# Reading a minibinder interface on shikimate kinase, one variant at a time

The target is shikimate kinase from *Lapidilactobacillus*, possibly a single domain of it, and the binder is a 64-residue minibinder.

Target sequence: MTVILMGFMGVGKTTTAQVLAQEYQLTQLDNDQFLCQREQATVAELFHQYGEAGFRQRELQACQAAMQQQPQILALGGGMVEAAASREFLQQQAPVLWLKSDFATCWQRIQHDQGRPLVQQLQQAGLAQRFERRQAWYQAVATDVIEVAQQTPHDLAGEIYHRYFK

Starting binder sequence, the first template: NPPPGDWDLDAERFVRDLERFFDKQAPKYAEQMRARGEDPDDPAVRERLLAMVLEQLERAALAY

Everything below is computed: a structure prediction model supplies the structures, and its interface score, not a laboratory assay, decides each outcome.

## 1. D8E, L54F and E58S

Bearing the D8E, L54F and E58S substitutions, the binder is predicted to bind the target less strongly, so the template stays as it is. In the template, D8, in the binder's N-terminal loop, forms a salt bridge with the target's R109; E8 rests against H112 instead. On helix 2, F54 keeps Q121 and adds L118, while S58 loses E58's side-chain hydrogen bond to the backbone of Q123. Losing two polar contacts may outweigh the added aromatic packing, but the three effects can't be separated here.

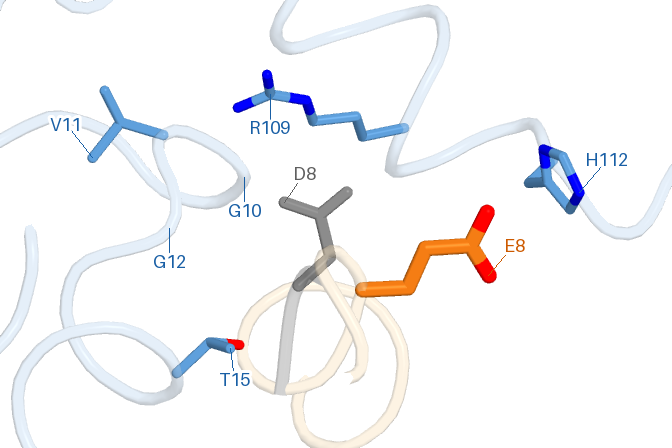
Close-up of D8E, with the old side chain in gray, the new one in orange and target residues including R109, H112 and G12 in blue. Throughout, dashed lines are the polar contacts of just the one model drawn; only those that persist from model to model count as bonds in the text.

## 2. R20K, A60S and L62I

The predicted effect of R20K, A60S and L62I on binding is strongly detrimental, and none is kept. In the template, R20 on helix 1 pairs with the target's E45, A60 on helix 2 sits against A44, and L62 covers F47 and R130. All three replacements look conservative, yet the model finds no dependable placement for the variant. There are no new contacts to read, and the loss can't be assigned to any one mutation.

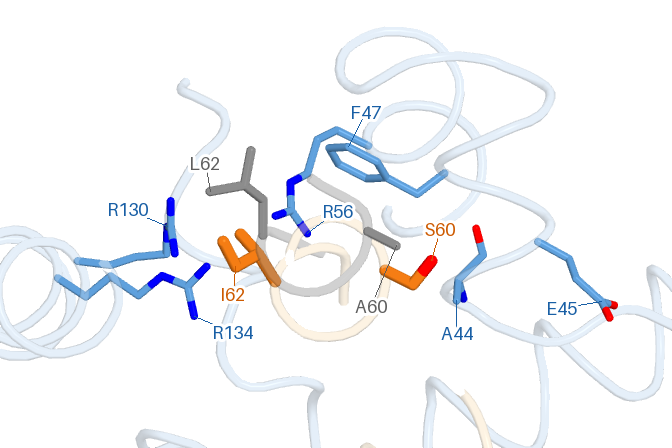
Close-up of L62I and A60S, with the variant laid onto the earlier design's pose, near A44, F47 and R130 of the target.

## 3. E12Q

Variant E12Q is predicted to behave as a binder equivalent to the template, which stays unchanged. E12, on helix 1, only grazes the target's R116, and Q12 makes no lasting contact at all. The mutation removes a negative charge, but in this template that charge has no firm partner, which probably explains why so little changes.

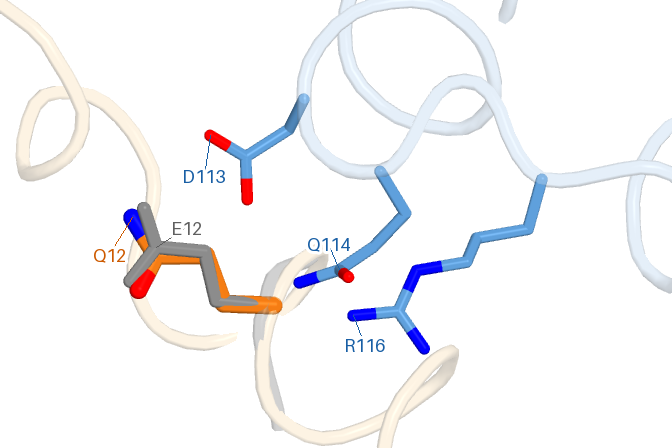
Close-up of E12Q beside the target's D113, Q114 and R116.

## 4. A63T

If A63T were made, binding of this binder to the target would probably be severely compromised; the template keeps its alanine. A63 lies near the end of helix 2, packed against the target's F47 and F55, and its backbone hydrogen-bonds to R56. The variant has no reliable predicted pose, so its contacts are unknown. Threonine is bulkier and more polar than alanine, and a likely reason is that this aromatic pocket has little space for it.

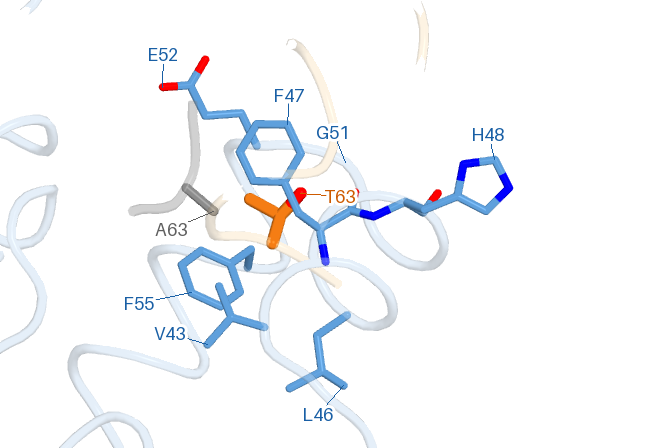
Close-up of A63T, with the variant laid onto the earlier design's pose, near F47, E52 and F55 of the target.

## 5. E19D, R20E and K24M

The E19D, R20E and K24M mutations together compromise predicted affinity for the target, and the template is retained. All three lie on helix 1. In the template, R20 and K24 both form salt bridges with the target's E45, while E19 packs on L118. In the variant, E20 only brushes T42, M24 rests on E45 without a charge to offer, and D19 trades L118 for a hydrogen bond to the backbone of R116. Removing both positive partners of E45 is a plausible cause, though the trial doesn't isolate it.

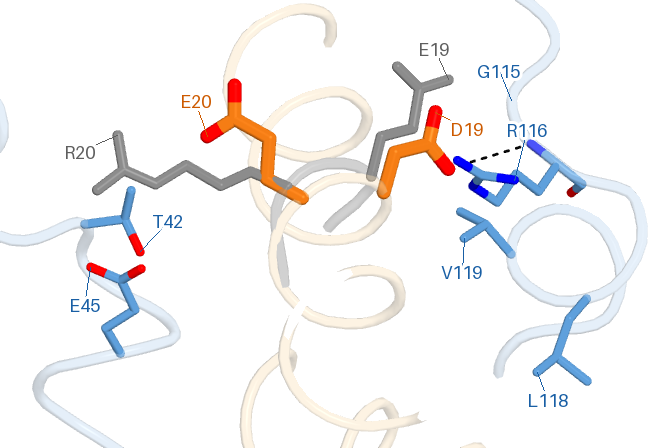
Close-up of E19D and R20E, with T42, E45, R116 and L118 of the target.

## 6. G5S

Bearing the G5S substitution, the binder is predicted to bind the target with unchanged strength, so the template stands. G5 belongs to the N-terminal loop and has no steady contact with the target. S5 comes only marginally close to H112. A small polar side chain at the rim of the interface presumably has little to gain or lose.

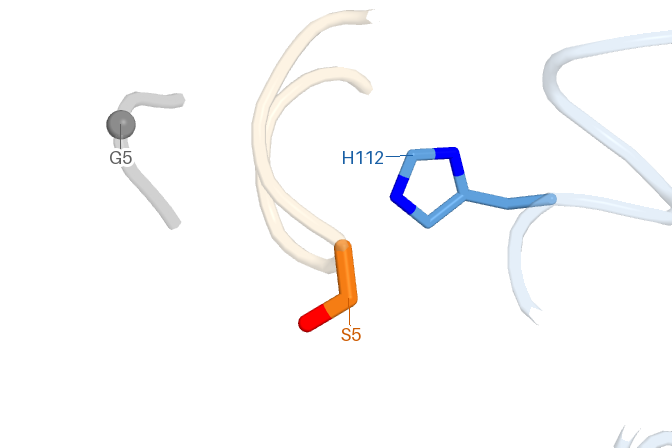
Close-up of G5S, with the old binder laid onto the new pose, near H112 of the target.

## 7. D17M, Q25T and A63V

The predicted effect of D17M, Q25T and A63V on binding is strongly detrimental, and none is adopted. On helix 1, D17 packs on the target's T42 and Q25 lightly touches H48; on helix 2, A63 again fills the space beside F47 and F55. The variant has no trustworthy pose. Valine, like threonine, is larger than alanine, so crowding at position 63 may contribute, but the other two mutations could matter as well.

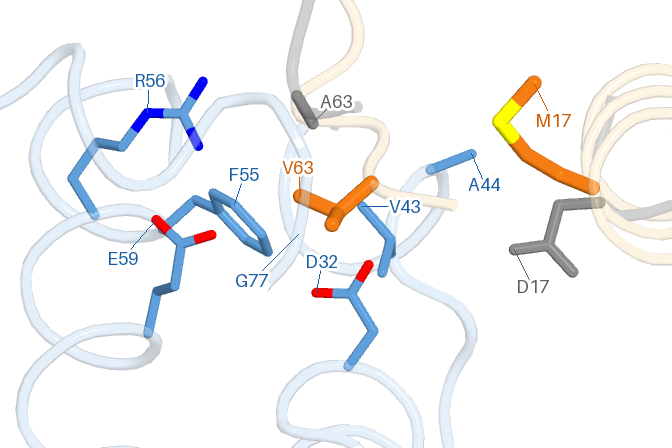
Close-up of A63V and D17M, with the variant laid onto the earlier design's pose, near T42's neighbor V43 and near F55 and R56 of the target.

## 8. L57V

Variant L57V is predicted to behave as an improved binder, and V57 is carried forward in the new template. This helix 2 residue packs on the target's L118 both before and after the change. The differences appear elsewhere: D8 gains side-chain hydrogen bonds to the backbones of V11 and G12, and A11 now reaches R109, while F22 lets go of L118. The smaller side chain may let the binder settle slightly differently, but the direct contact doesn't explain the gain.

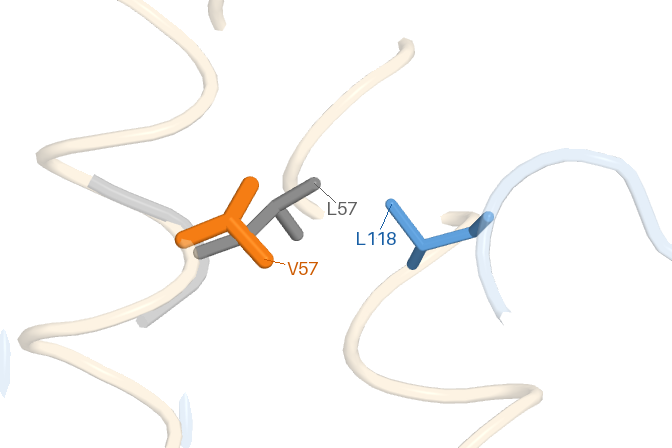
Close-up of L57V against L118 of the target.

## 9. G5S, L9M and L62E

If G5S, L9M and L62E were made, binding of this binder to the target would probably be improved; all three join V57 in the template. S5 barely meets R109. At the start of helix 1, M9 keeps L9's packing on T14 and T15 and its backbone hydrogen bond to T15, and extends to Q18. On helix 2, E62 retains the packing on F47 and R130 and the backbone hydrogen bonds to R56 and R134. Its negative charge suits the nearby arginines but sits uncomfortably close to E52. The gain belongs to the set, not to any one member.

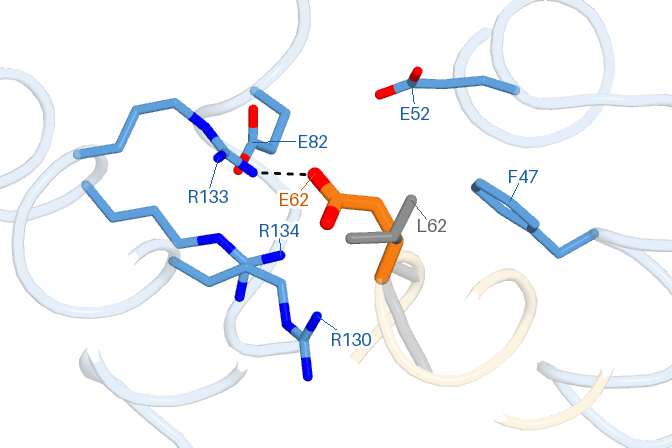
Close-up of L62E among F47, E52, R130 and R134 of the target.

## 10. F14M

The F14M mutation compromises predicted affinity for the target, so F14 remains. From helix 1, this phenylalanine fills a greasy patch formed by the target's M9, I110, L122 and L127; M14 keeps only M9. The salt bridge between the binder's E12 and R116 also disappears. The likeliest reason is that methionine covers this patch less fully than the broad aromatic ring.

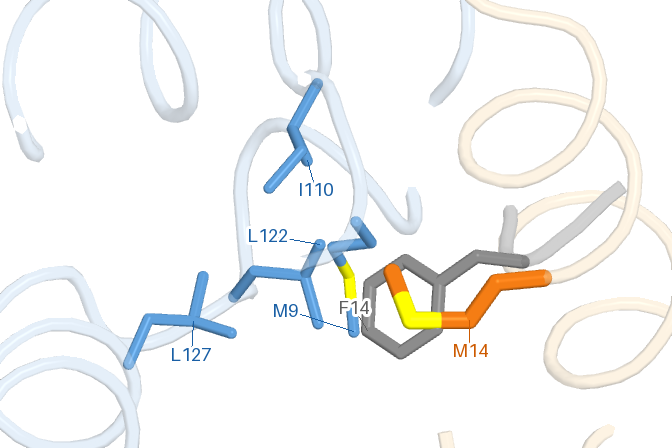
Close-up of F14M with M9, I110, L122 and L127 of the target.

## 11. R59P

Bearing the R59P substitution, the binder is predicted to bind the target far less strongly, and the template is unchanged. On helix 2, R59 and P59 alike make only slight contact with the target's F47. Further away, F14 loses L127 and R20 loses its salt bridge with E45. Proline disfavors the interior of a helix, so the harm probably comes through the binder's own shape.

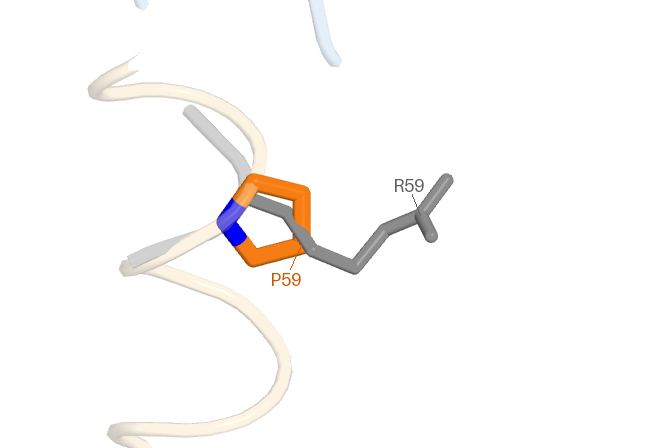
Close-up of R59P, where no target residue is near enough to be drawn.

## 12. V15R, Q25L and R59P

The predicted effect of V15R, Q25L and R59P on binding is strongly detrimental, and the template is kept. On helix 1, R15 gains hydrogen bonds to the backbones of the target's R109, I110 and H112, while L25 gives up Q25's packing on H48. R59P alone already causes a large predicted loss, so the same helix problem may dominate. What V15R or Q25L would do alone remains open.

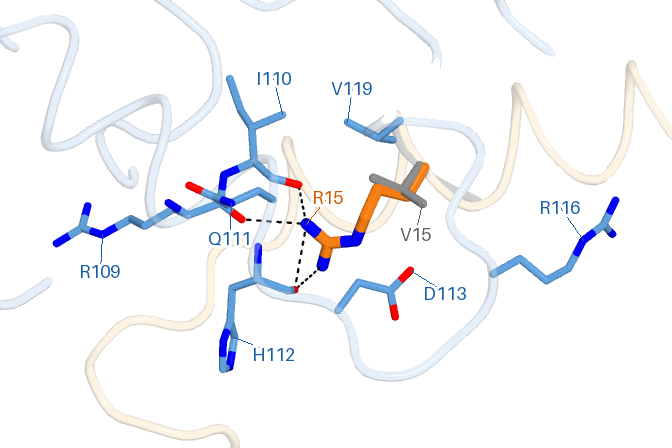
Close-up of V15R near R109, I110, H112 and V119 of the target.

## 13. D6P, E12Q and Q56K

Variant D6P, E12Q and Q56K is predicted to behave as a compromised binder, and the template carries on without these mutations. In the loop, P6 exchanges packing on the target's Q108 and H112 for a backbone hydrogen bond to T15. Q12 forfeits the salt bridge that E12 now makes with R116, and K56, on helix 2, loses a faint touch on H48. D8 also drops its hydrogen bond to G12. E12Q was neutral in the first template, where that salt bridge was absent; here its share of the loss is unresolved.

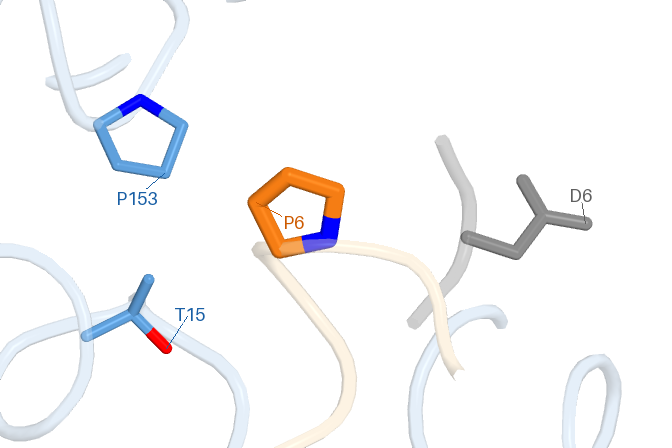
Close-up of D6P, with the old binder laid onto the new pose, near T15 and P153 of the target.

## 14. L18V

If L18V were made, binding of this binder to the target would probably be compromised, so L18 stays. On helix 1, L18 lightly touches the target's A44, L118 and L122, whereas V18 packs on L118 alone. W7 moves from H112 to G12, R109 and P153, and F14 loses L127. Valine's shorter side chain may cover less of the surface, but the mixed contacts don't fully explain the result.

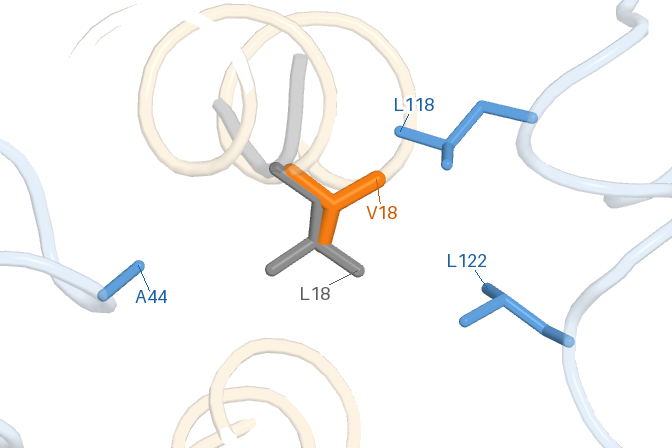
Close-up of L18V with A44, L118 and L122 of the target.

## 15. A60E

The A60E mutation severely compromises predicted affinity for the target, and the template keeps A60. This helix 2 alanine packs closely on the target's A44. With glutamate, no dependable pose emerges. A long, charged side chain is probably a poor replacement for a small, nonpolar one at such a close contact.

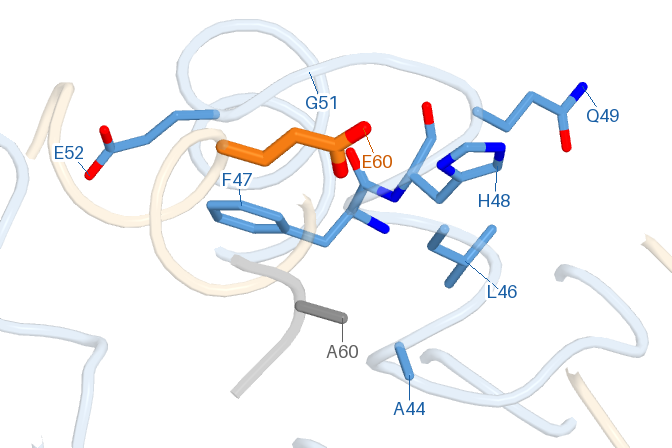
Close-up of A60E, with the variant laid onto the earlier design's pose, near A44, F47 and H48 of the target.

## 16. D8E

Bearing the D8E substitution alone, the binder is predicted to bind the target less strongly, and D8 is retained. D8 packs on the target's G10 and R109 and hydrogen-bonds to the backbone of G12. E8 abandons these for H112, as it did in the first variant. The charge is the same, so the extra length of glutamate is the likely problem.

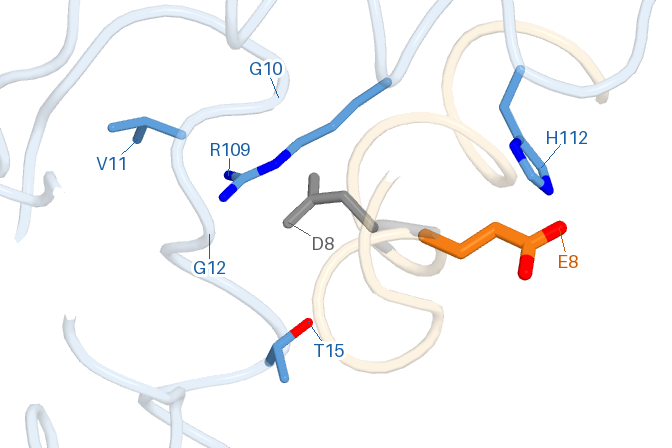
Close-up of D8E with G10, G12, R109 and H112 of the target.

## 17. A63W

The predicted effect of A63W on binding is strongly detrimental, and A63 stays. The template's alanine nestles against the target's F47 and F55; the tryptophan variant has no reliable pose. Aromatic character might seem to suit two phenylalanines, but the side chain is probably far too large for the space.

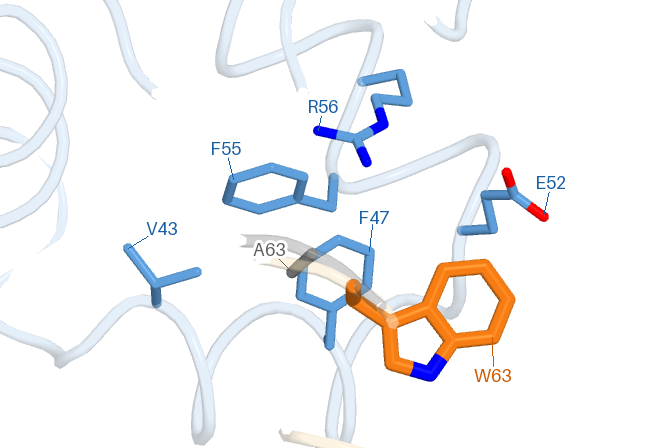
Close-up of A63W near F47, E52, F55 and R56 of the target.

## The final design

The best design carries G5S, L9M, L57V and L62E, and is predicted to bind far more strongly than the starting binder.

Final binder sequence: NPPPSDWDMDAERFVRDLERFFDKQAPKYAEQMRARGEDPDDPAVRERLLAMVLEQVERAAEAY

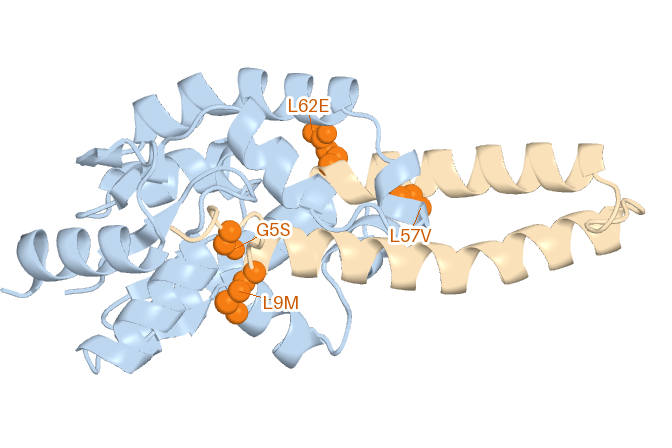
The whole final complex, with the target in pale blue, the binder in pale orange and the side chains that differ from the start as orange spheres.

## What this target wants from a binder

The predictions favor a compact, acidic loop residue near the target's G12 and R109: aspartate at position 8, not the longer glutamate. On helix 1, they favor a broad aromatic at position 14 to cover M9, I110, L122 and L127, and leucine over valine at position 18. Positive charges at 20 and 24 match E45, though their separate value is untested.

On helix 2, small size matters most. Alanine at 63 fits beside F47 and F55, and every variant with a larger residue there fares far worse, though valine was tried only in company. Alanine at 60 suits A44; glutamate is strongly disfavored, and serine appears only in a failed group. Valine is favored over leucine at 57. Glutamate at 62 is promising near the arginines, but its gain is shared with S5 and M9.

Above all, the predictions advise against proline at 59 and bulk where helix 2 meets the target closely.